# Editing a nanobody against a Bursaphelenchus peptidase S8 pro-domain

A largely helical surface that mixes acids and amides with a few greasy side chains poses an awkward problem: a binder must cover the hydrophobic parts without stranding polar groups away from water. This site, on a Bursaphelenchus peptidase S8 pro-domain domain-containing protein, was such a surface. All structures and binding effects here were computed, not measured.

Target sequence: MADQVTLKLKEADDNKAKEVAELYGFEVKGESFMESHYFLHYSNPSLTVEQKQTQLEQLNSDPFVHWAKSTSPKSV

Starting nanobody: QVQLQESGGGLVQAGGSLRLSCAASEHRVSKLNTGWFRQAPGKEREFVAAILRTGSSTYYADSVKGRFTISRDNAKRTQYLQMSSLKPEDTAVYYCAAVDPGYSIVNRDFITYWGQGTQVTVSS

In silico complex, binder last:
């Protein structure tokens, strides 16, 4: 599981992005790279693959989140 | 070792109010995301409310929105759950919870520190 996630909120809100990220165990990296789009990292790199998948699924269920996806370029 | 201790549970009539407190043994809890879960008999422990470590952002399960308010006093190392408009379905053991950094506070399986629980019983 890659350590980077791309987040799209339903509405642009930099503070909401930080709050939602933290609620589910992520950290926003940098500023919004496109309207309502943010790069997130898992705040705890020691999470198992299953734990990372669970946190991503819960983030996707948040009412402010349009979608969130793993964005790893790595194949291995 | 962080220890969490709940208080304030009890018996209350439907429509009533109750305030739960959760005291922490160590100051570092003021730097963690914390919250409350509850467990009714025969059910799994479920998320109720969370307050982020900054103290300004709160989240609630849909079943309690508008009725419950979470808050925190970092100087006293205590968080609170104010419960209003209580219903019989709110009857449960309520648990204070905290997570180490980077874990989701809304997932019971990721909680690092649990309190021992306090019973809330709402009668008709």
């Amino acid at each position: 599981m890659a350590d980077q996630v791309t987040l799209k909120l339903k509405e642009a809100d930099d503070n909401k992005a930080k709050e939602v990220a933290e609620l589910y165990g992520f950290e926003v990296k940098g500023e919004s790279f496109m309207e309502s789009h943010y790069f997130l990292h898992y705040s705890n790199p020691s999470l198992t693959v299953e734990q990372k998948q669970t946190q991503l699924e819960q983030l996707n269920s948040d009412p402010f989140v349009h979608w969130a996806k793993s964005t790893s370029p790595k194949s291995v | 070792q962080v220890q969490l201790q709940e208080s304030g549970g009890g018996l209350v009539q439907a429509g009533g109010s109750l305030r739960l407190s959760c005291a922490a043994s160590e100051h570092r809890v003021s730097k963690l995301n914390t919250g409350w879960f509850r467990q009714a008999p025969g059910k799994e422990r479920e998320f109720v409310a969370a307050i982020l470590r900054t103290g300004s952002s709160t989240y609630y399960a849909d079943s309690v929105k508008g009725r419950f308010t979470i808050s925190r006093d970092n100087a006293k190392r205590t968080q609170y759950l104010q419960m209003s408009s209580l219903k019989p379905e709110d009857t449960a053991v309520y648990y204070c919870a905290a997570v180490d950094p980077g874990y989701s506070i809304v997932n019971r399986d990721f909680i690092t520190y649990w309190g021992q629980g306090t019973q809330v019983t709402v009668s008709s």

Numbering runs sequentially along each chain, without an antibody scheme, and every edit was to the binder. The starting design was the first lead.

## Round 1: alanine 50 to glycine, proline 101 to serine

Ala50 in CDR2 grazed the target's Leu23, and Pro101 in CDR3 grazed its Asn44. Our model estimated that the pair diminished binding. No reliable pose emerged. Both edits add backbone freedom, which may have loosened the loops.

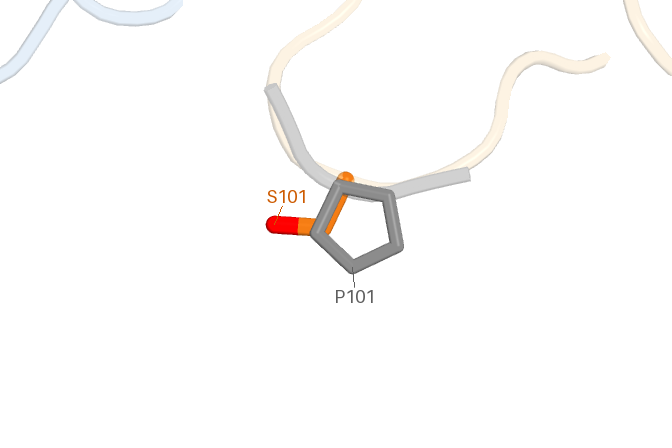
Proline 101 to serine, with no target residue near enough to draw; close-ups show old side chains gray, new ones orange and target residues blue. Each close-up shows one of several predicted models, with close polar atoms joined by dashes; a bond that most other predictions lack is treated as absent in the text.

## Round 2: proline 101 to tyrosine, valine 106 to tyrosine

Pro101 lay near the target's Asn44, while Val106 in CDR3 rested on its Leu23 and Tyr24. The predicted interaction suffered. The binder could not be placed confidently, perhaps because a ring crowded the valine's hydrophobic seat.

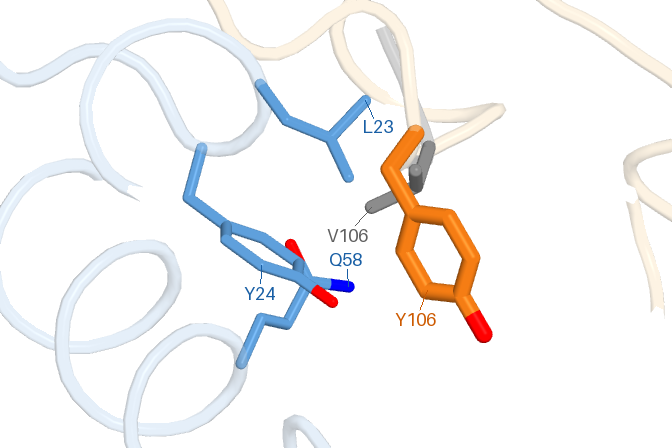
Valine 106 to tyrosine, with the target's Leu23, Tyr24 and Gln58.

## Round 3: leucine 52 to glycine, tyrosine 103 to tryptophan

Leu52 in CDR2 covered the target's Glu19 and Leu23; Tyr103 in CDR3 hydrogen-bonded to its Asn44 and leaned on Leu47. The short version: likely worse binding. The pose was uncertain, and either lost packing or the lost hydroxyl could have been responsible.

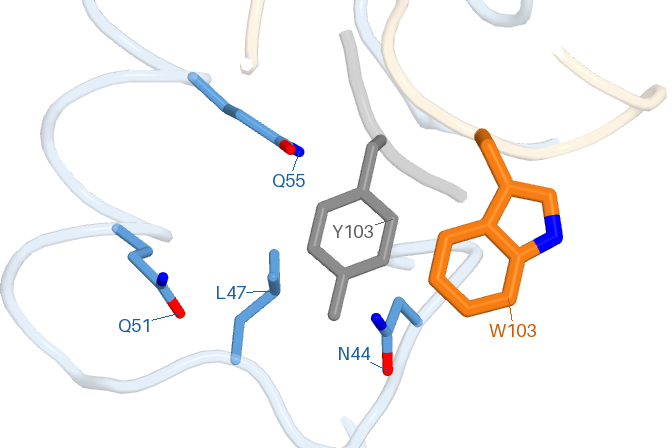
Tyrosine 103 to tryptophan, with the target's Asn44, Leu47, Gln51 and Gln55.

## Round 4: serine 57 to glycine, proline 101 to lysine

Ser57 in CDR2 hydrogen-bonded to the target's Glu19, and Pro101 only brushed its Asn44. Bearing both edits, the binder was predicted to bind more strongly, and it became the current lead.

Gly57 hardly reached Glu19, but Lys101 made a backbone hydrogen bond to Asn44. The target's Glu22 gained a bond from binder Asn33 and contact with Leu52, while losing packing from Arg53. Replacing proline frees a backbone NH and lysine suits an acidic target, though neither edit was tested alone.

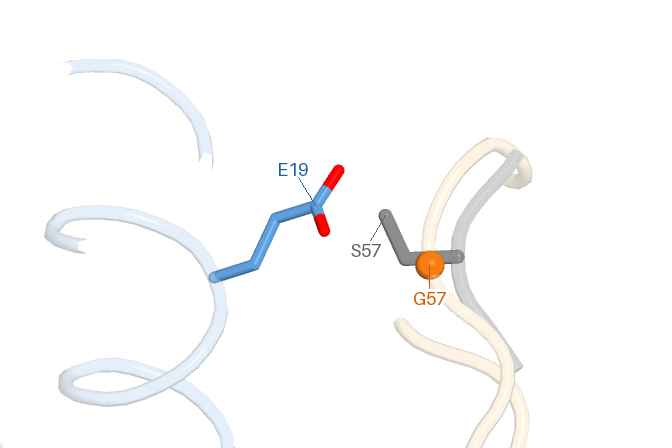
Serine 57 to glycine, with the target's Glu19.

## Round 5: glycine 57 to leucine, phenylalanine 110 to tyrosine

Gly57 skimmed the target's Glu19, and Phe110 in CDR3 lay across its Gln51, Thr54 and Gln55. My guess from the prediction was that these edits greatly weakened binding. With no dependable pose, the contacts could not say why.

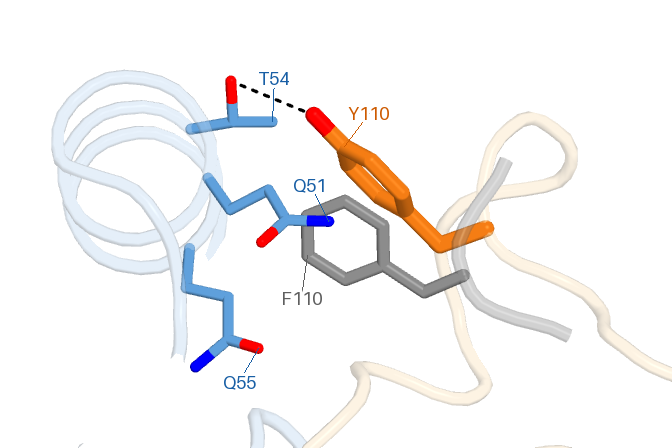
Phenylalanine 110 to tyrosine, with the target's Gln51, Thr54 and Gln55.

## Round 6: glycine 57 to asparagine, valine 106 to phenylalanine

Gly57 offered little contact, whereas Val106 sat against the target's Leu23 and Tyr24. Our model estimated sharply diminished binding. It found no convincing arrangement; a ring at 106 was again a suspect, though not an isolated one.

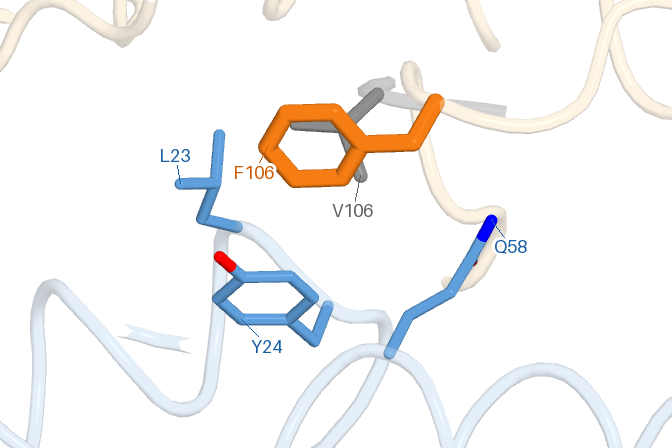
Valine 106 to phenylalanine, with the target's Leu23, Tyr24 and Gln58.

## Round 7: phenylalanine 110 to leucine

Phe110 spanned the target's Gln51, Thr54 and Gln55. The modelled interaction suffered. Leucine kept the glutamines but missed Thr54. Binder Ser104 traded its bonds to Gln55 and Gln58 for one to the Leu23 backbone, and binder Ile105 lost its backbone bond to Leu23. The broad ring probably helped position the whole loop.

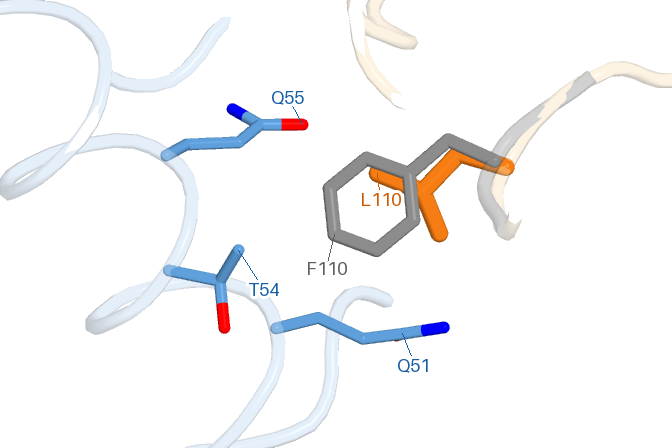
Phenylalanine 110 to leucine, with the target's Gln51, Thr54 and Gln55.

## Round 8: asparagine 33 to leucine

Asn33 in CDR1 hydrogen-bonded to the target's Glu22. The short version: likely worse binding. Leucine still touched Glu22 but could not donate a hydrogen bond, presumably leaving the acid less satisfied.

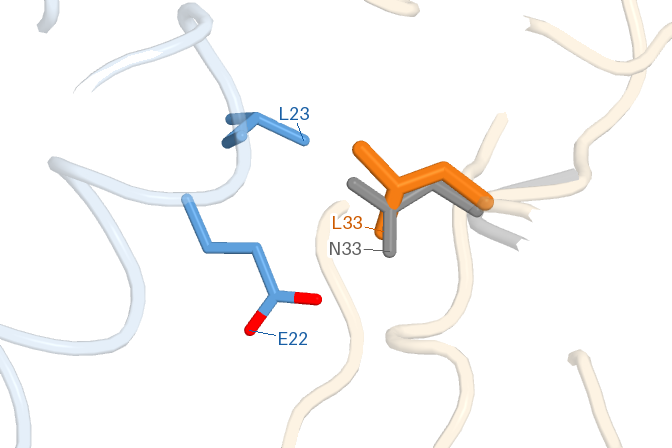
Asparagine 33 to leucine, with the target's Glu22 and Leu23.

## Round 9: leucine 52 to tryptophan, serine 104 to threonine

Leu52 contacted the target's Glu19, Glu22 and Leu23. Ser104 in CDR3 nestled against its Tyr24 and bonded to Gln55 and Gln58. Bearing these edits, the binder was expected to bind far less strongly. No trustworthy pose resulted; the bulky indole seemed the likelier cause.

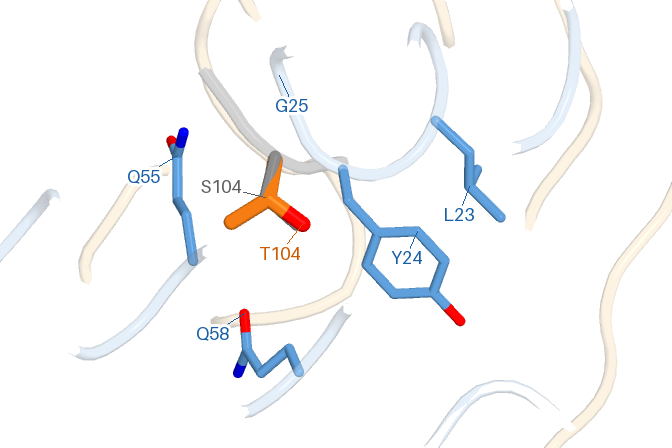
Serine 104 to threonine, with the target's Leu23, Tyr24, Gly25, Gln55 and Gln58.

## Round 10: asparagine 107 to aspartate

Asn107 in CDR3 rested against the target's Gln58. My guess from the model was that this edit strengthened binding, and it joined the current lead. Asp107 hydrogen-bonded to Gln58, plausibly because a carboxylate is a strong acceptor for an amide. Binder Asn33 also settled against Glu22, while Tyr103 lost its bond to Asn44.

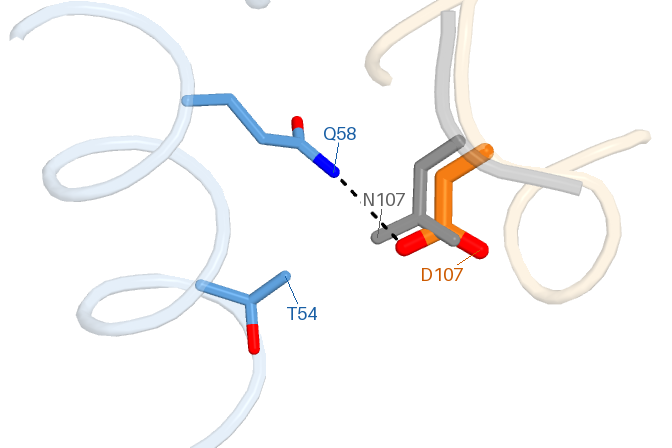
Asparagine 107 to aspartate, with the target's Thr54 and Gln58.

## Round 11: leucine 52 to glycine, isoleucine 105 to threonine

Both old side chains touched the target's Leu23. Leu52 also met its Glu19 and Glu22, and Ile105 in CDR3 bonded to Leu23 backbone to backbone. Our model estimated greatly diminished binding. The pose became unreliable, possibly because both edits stripped hydrophobic cover from Leu23.

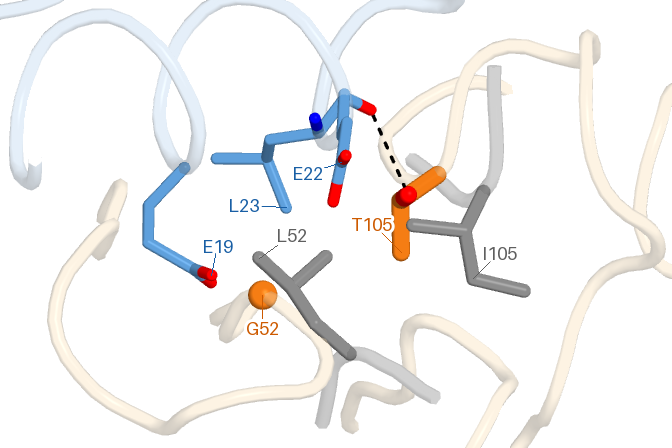
Leucine 52 to glycine and isoleucine 105 to threonine, with the target's Glu19, Glu22 and Leu23.

## Round 12: tyrosine 103 to glutamine, phenylalanine 110 to serine

Tyr103 leaned on the target's Asn44 and Leu47, and Phe110 on its Gln51, Thr54 and Gln55. The predicted interaction suffered badly. Gln103 made only glancing contacts and Ser110 no lasting ones. Binder Lys101 lost its bond to Asn44, and Ser104 shifted from Gln55 toward the Leu23 backbone. Removing both rings apparently left CDR3 poorly supported.

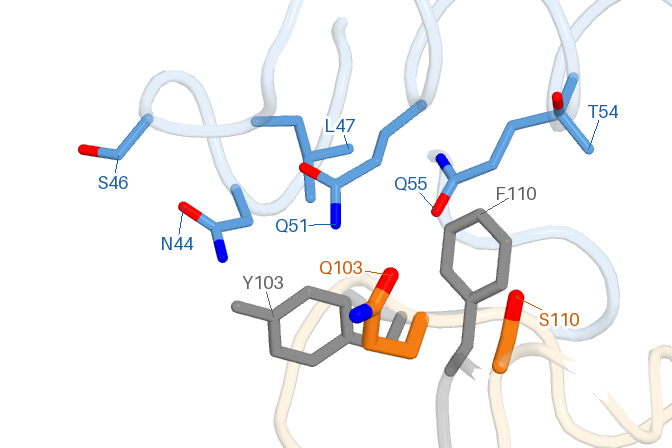
Tyrosine 103 to glutamine and phenylalanine 110 to serine, with the target's Asn44, Ser46, Leu47, Gln51, Thr54 and Gln55.

## Round 13: leucine 52 to phenylalanine

Leu52 sat among the target's Glu19, Glu22 and Leu23. The short version: likely much worse binding. No credible pose formed. A larger, wholly nonpolar ring may have fitted badly beside the acids while offering them no hydrogen bond.

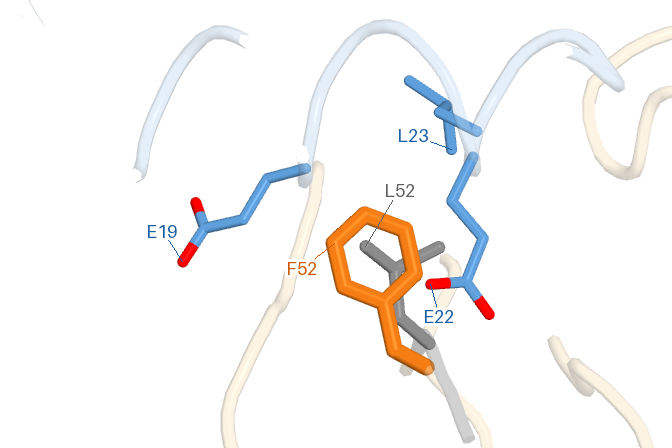
Leucine 52 to phenylalanine, with the target's Glu19, Glu22 and Leu23.

## Round 14: serine 104 to threonine

Ser104 touched the target's Tyr24, bonded to its Gln58 and used its own backbone to bond to Gln55. Bearing threonine, the binder was predicted to bind more strongly, and it became the current lead. Thr104 kept those contacts and added a bond to the Leu23 backbone, perhaps because branching oriented the hydroxyl. This pointed to tryptophan as the trouble in round 9.

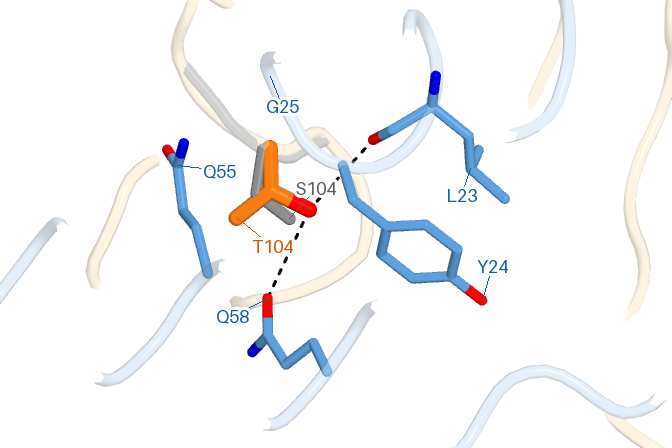
Serine 104 to threonine, with the target's Leu23, Tyr24, Gly25, Gln55 and Gln58.

## Round 15: valine 106 to tryptophan

Val106 contacted the target's Leu23 and Tyr24. My guess from the prediction was that this edit severely weakened binding. Trp106 retained only Tyr24. Together with the tyrosine and phenylalanine variants, this suggested a space too tight for rings.

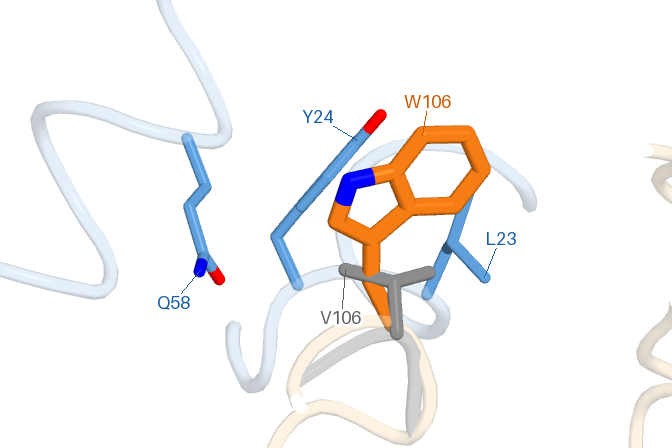
Valine 106 to tryptophan, with the target's Leu23, Tyr24 and Gln58.

## Round 16: tyrosine 59 to valine, tyrosine 103 to leucine

Tyr59 in CDR2 touched the target's Leu23, and Tyr103 its Asn44 and Leu47. Our model estimated that the pair diminished binding. Val59 kept Leu23, but Leu103 missed Leu47. Binder Asn33 and Lys101 lost their hydrogen bonds, which probably outweighed new packing by Ile105 and Val106.

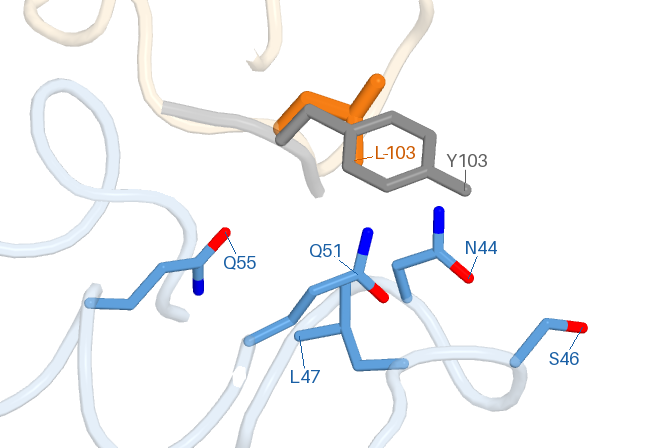
Tyrosine 103 to leucine, with the target's Asn44, Ser46, Leu47, Gln51 and Gln55.

## Round 17: leucine 52 to histidine, glycine 57 to tyrosine

Leu52 lay against the target's Glu19, Glu22 and Leu23, while Gly57 scarcely met its Glu19. The predicted interaction benefited, and both edits entered the current lead.

His52 stayed against both glutamates and hydrogen-bonded to Glu22, which phenylalanine could not do. Tyr57 spread over the target's Lys16, Glu19, Val20, Leu23 and Phe64 and bonded to Asp62. Binder Asn33 switched to the Glu22 backbone and touched Leu23, binder Thr54 bonded to Glu19, and Tyr59 left Leu23. Tyrosine may have taken over covering Leu23 while histidine served the acid, but their contributions were not separated.

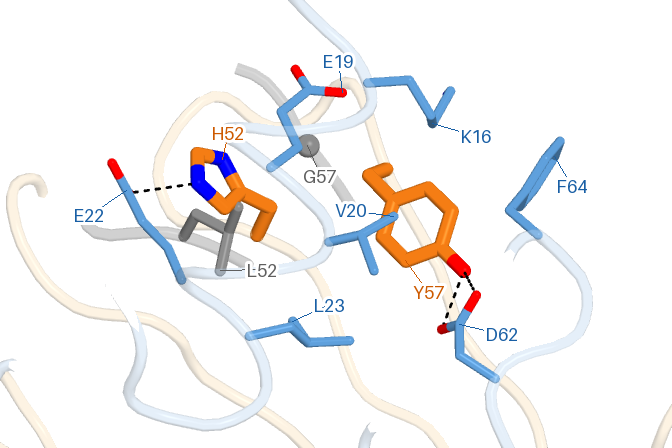
Glycine 57 to tyrosine and leucine 52 to histidine, with the target's Lys16, Glu19, Val20, Glu22, Leu23, Asp62 and Phe64.

## The resulting design

The best design overall carried His52, Tyr57, Lys101, Thr104 and Asp107. It was predicted to bind far better than the start, with a confidently modelled interface.

Final sequence: QVQLQESGGGLVQAGGSLRLSCAASEHRVSKLNTGWFRQAPGKEREFVAAIHRTGSYTYYADSVKGRFTISRDNAKRTQYLQMSSLKPEDTAVYYCAAVDKGYTIVDRDFITYWGQGTQVTVSS

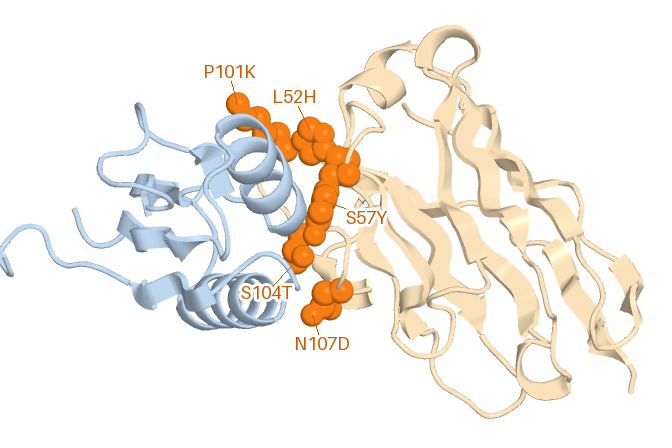
The final complex, with the target pale blue, the binder pale orange and side chains that differ from the start as orange spheres.

## What this target wants

The predictions favored hydrophobic cover for the target's Leu23 and Tyr24, supplied by binder Tyr57, Ile105 and a compact Val106. The target's Glu19 and Glu22 were served by hydrogen-bond donors at binder positions 33, 52, 54 and 56, plus a salt bridge from Arg53. Binder Lys101 ended up paired with the target's Glu27.

Around the target's Gln55 and Gln58, the model preferred threonine at 104 and aspartate at 107. Phenylalanine at 110 and tyrosine at 103 supported CDR3 on either side, though 103 was only ever edited alongside another position.

The predictions argued against rings at 106, smaller side chains at 110, leucine at 33, and glycine, phenylalanine or tryptophan at 52. Extra bulk was favored where it reached new surface and brought a partner for the polar groups nearby.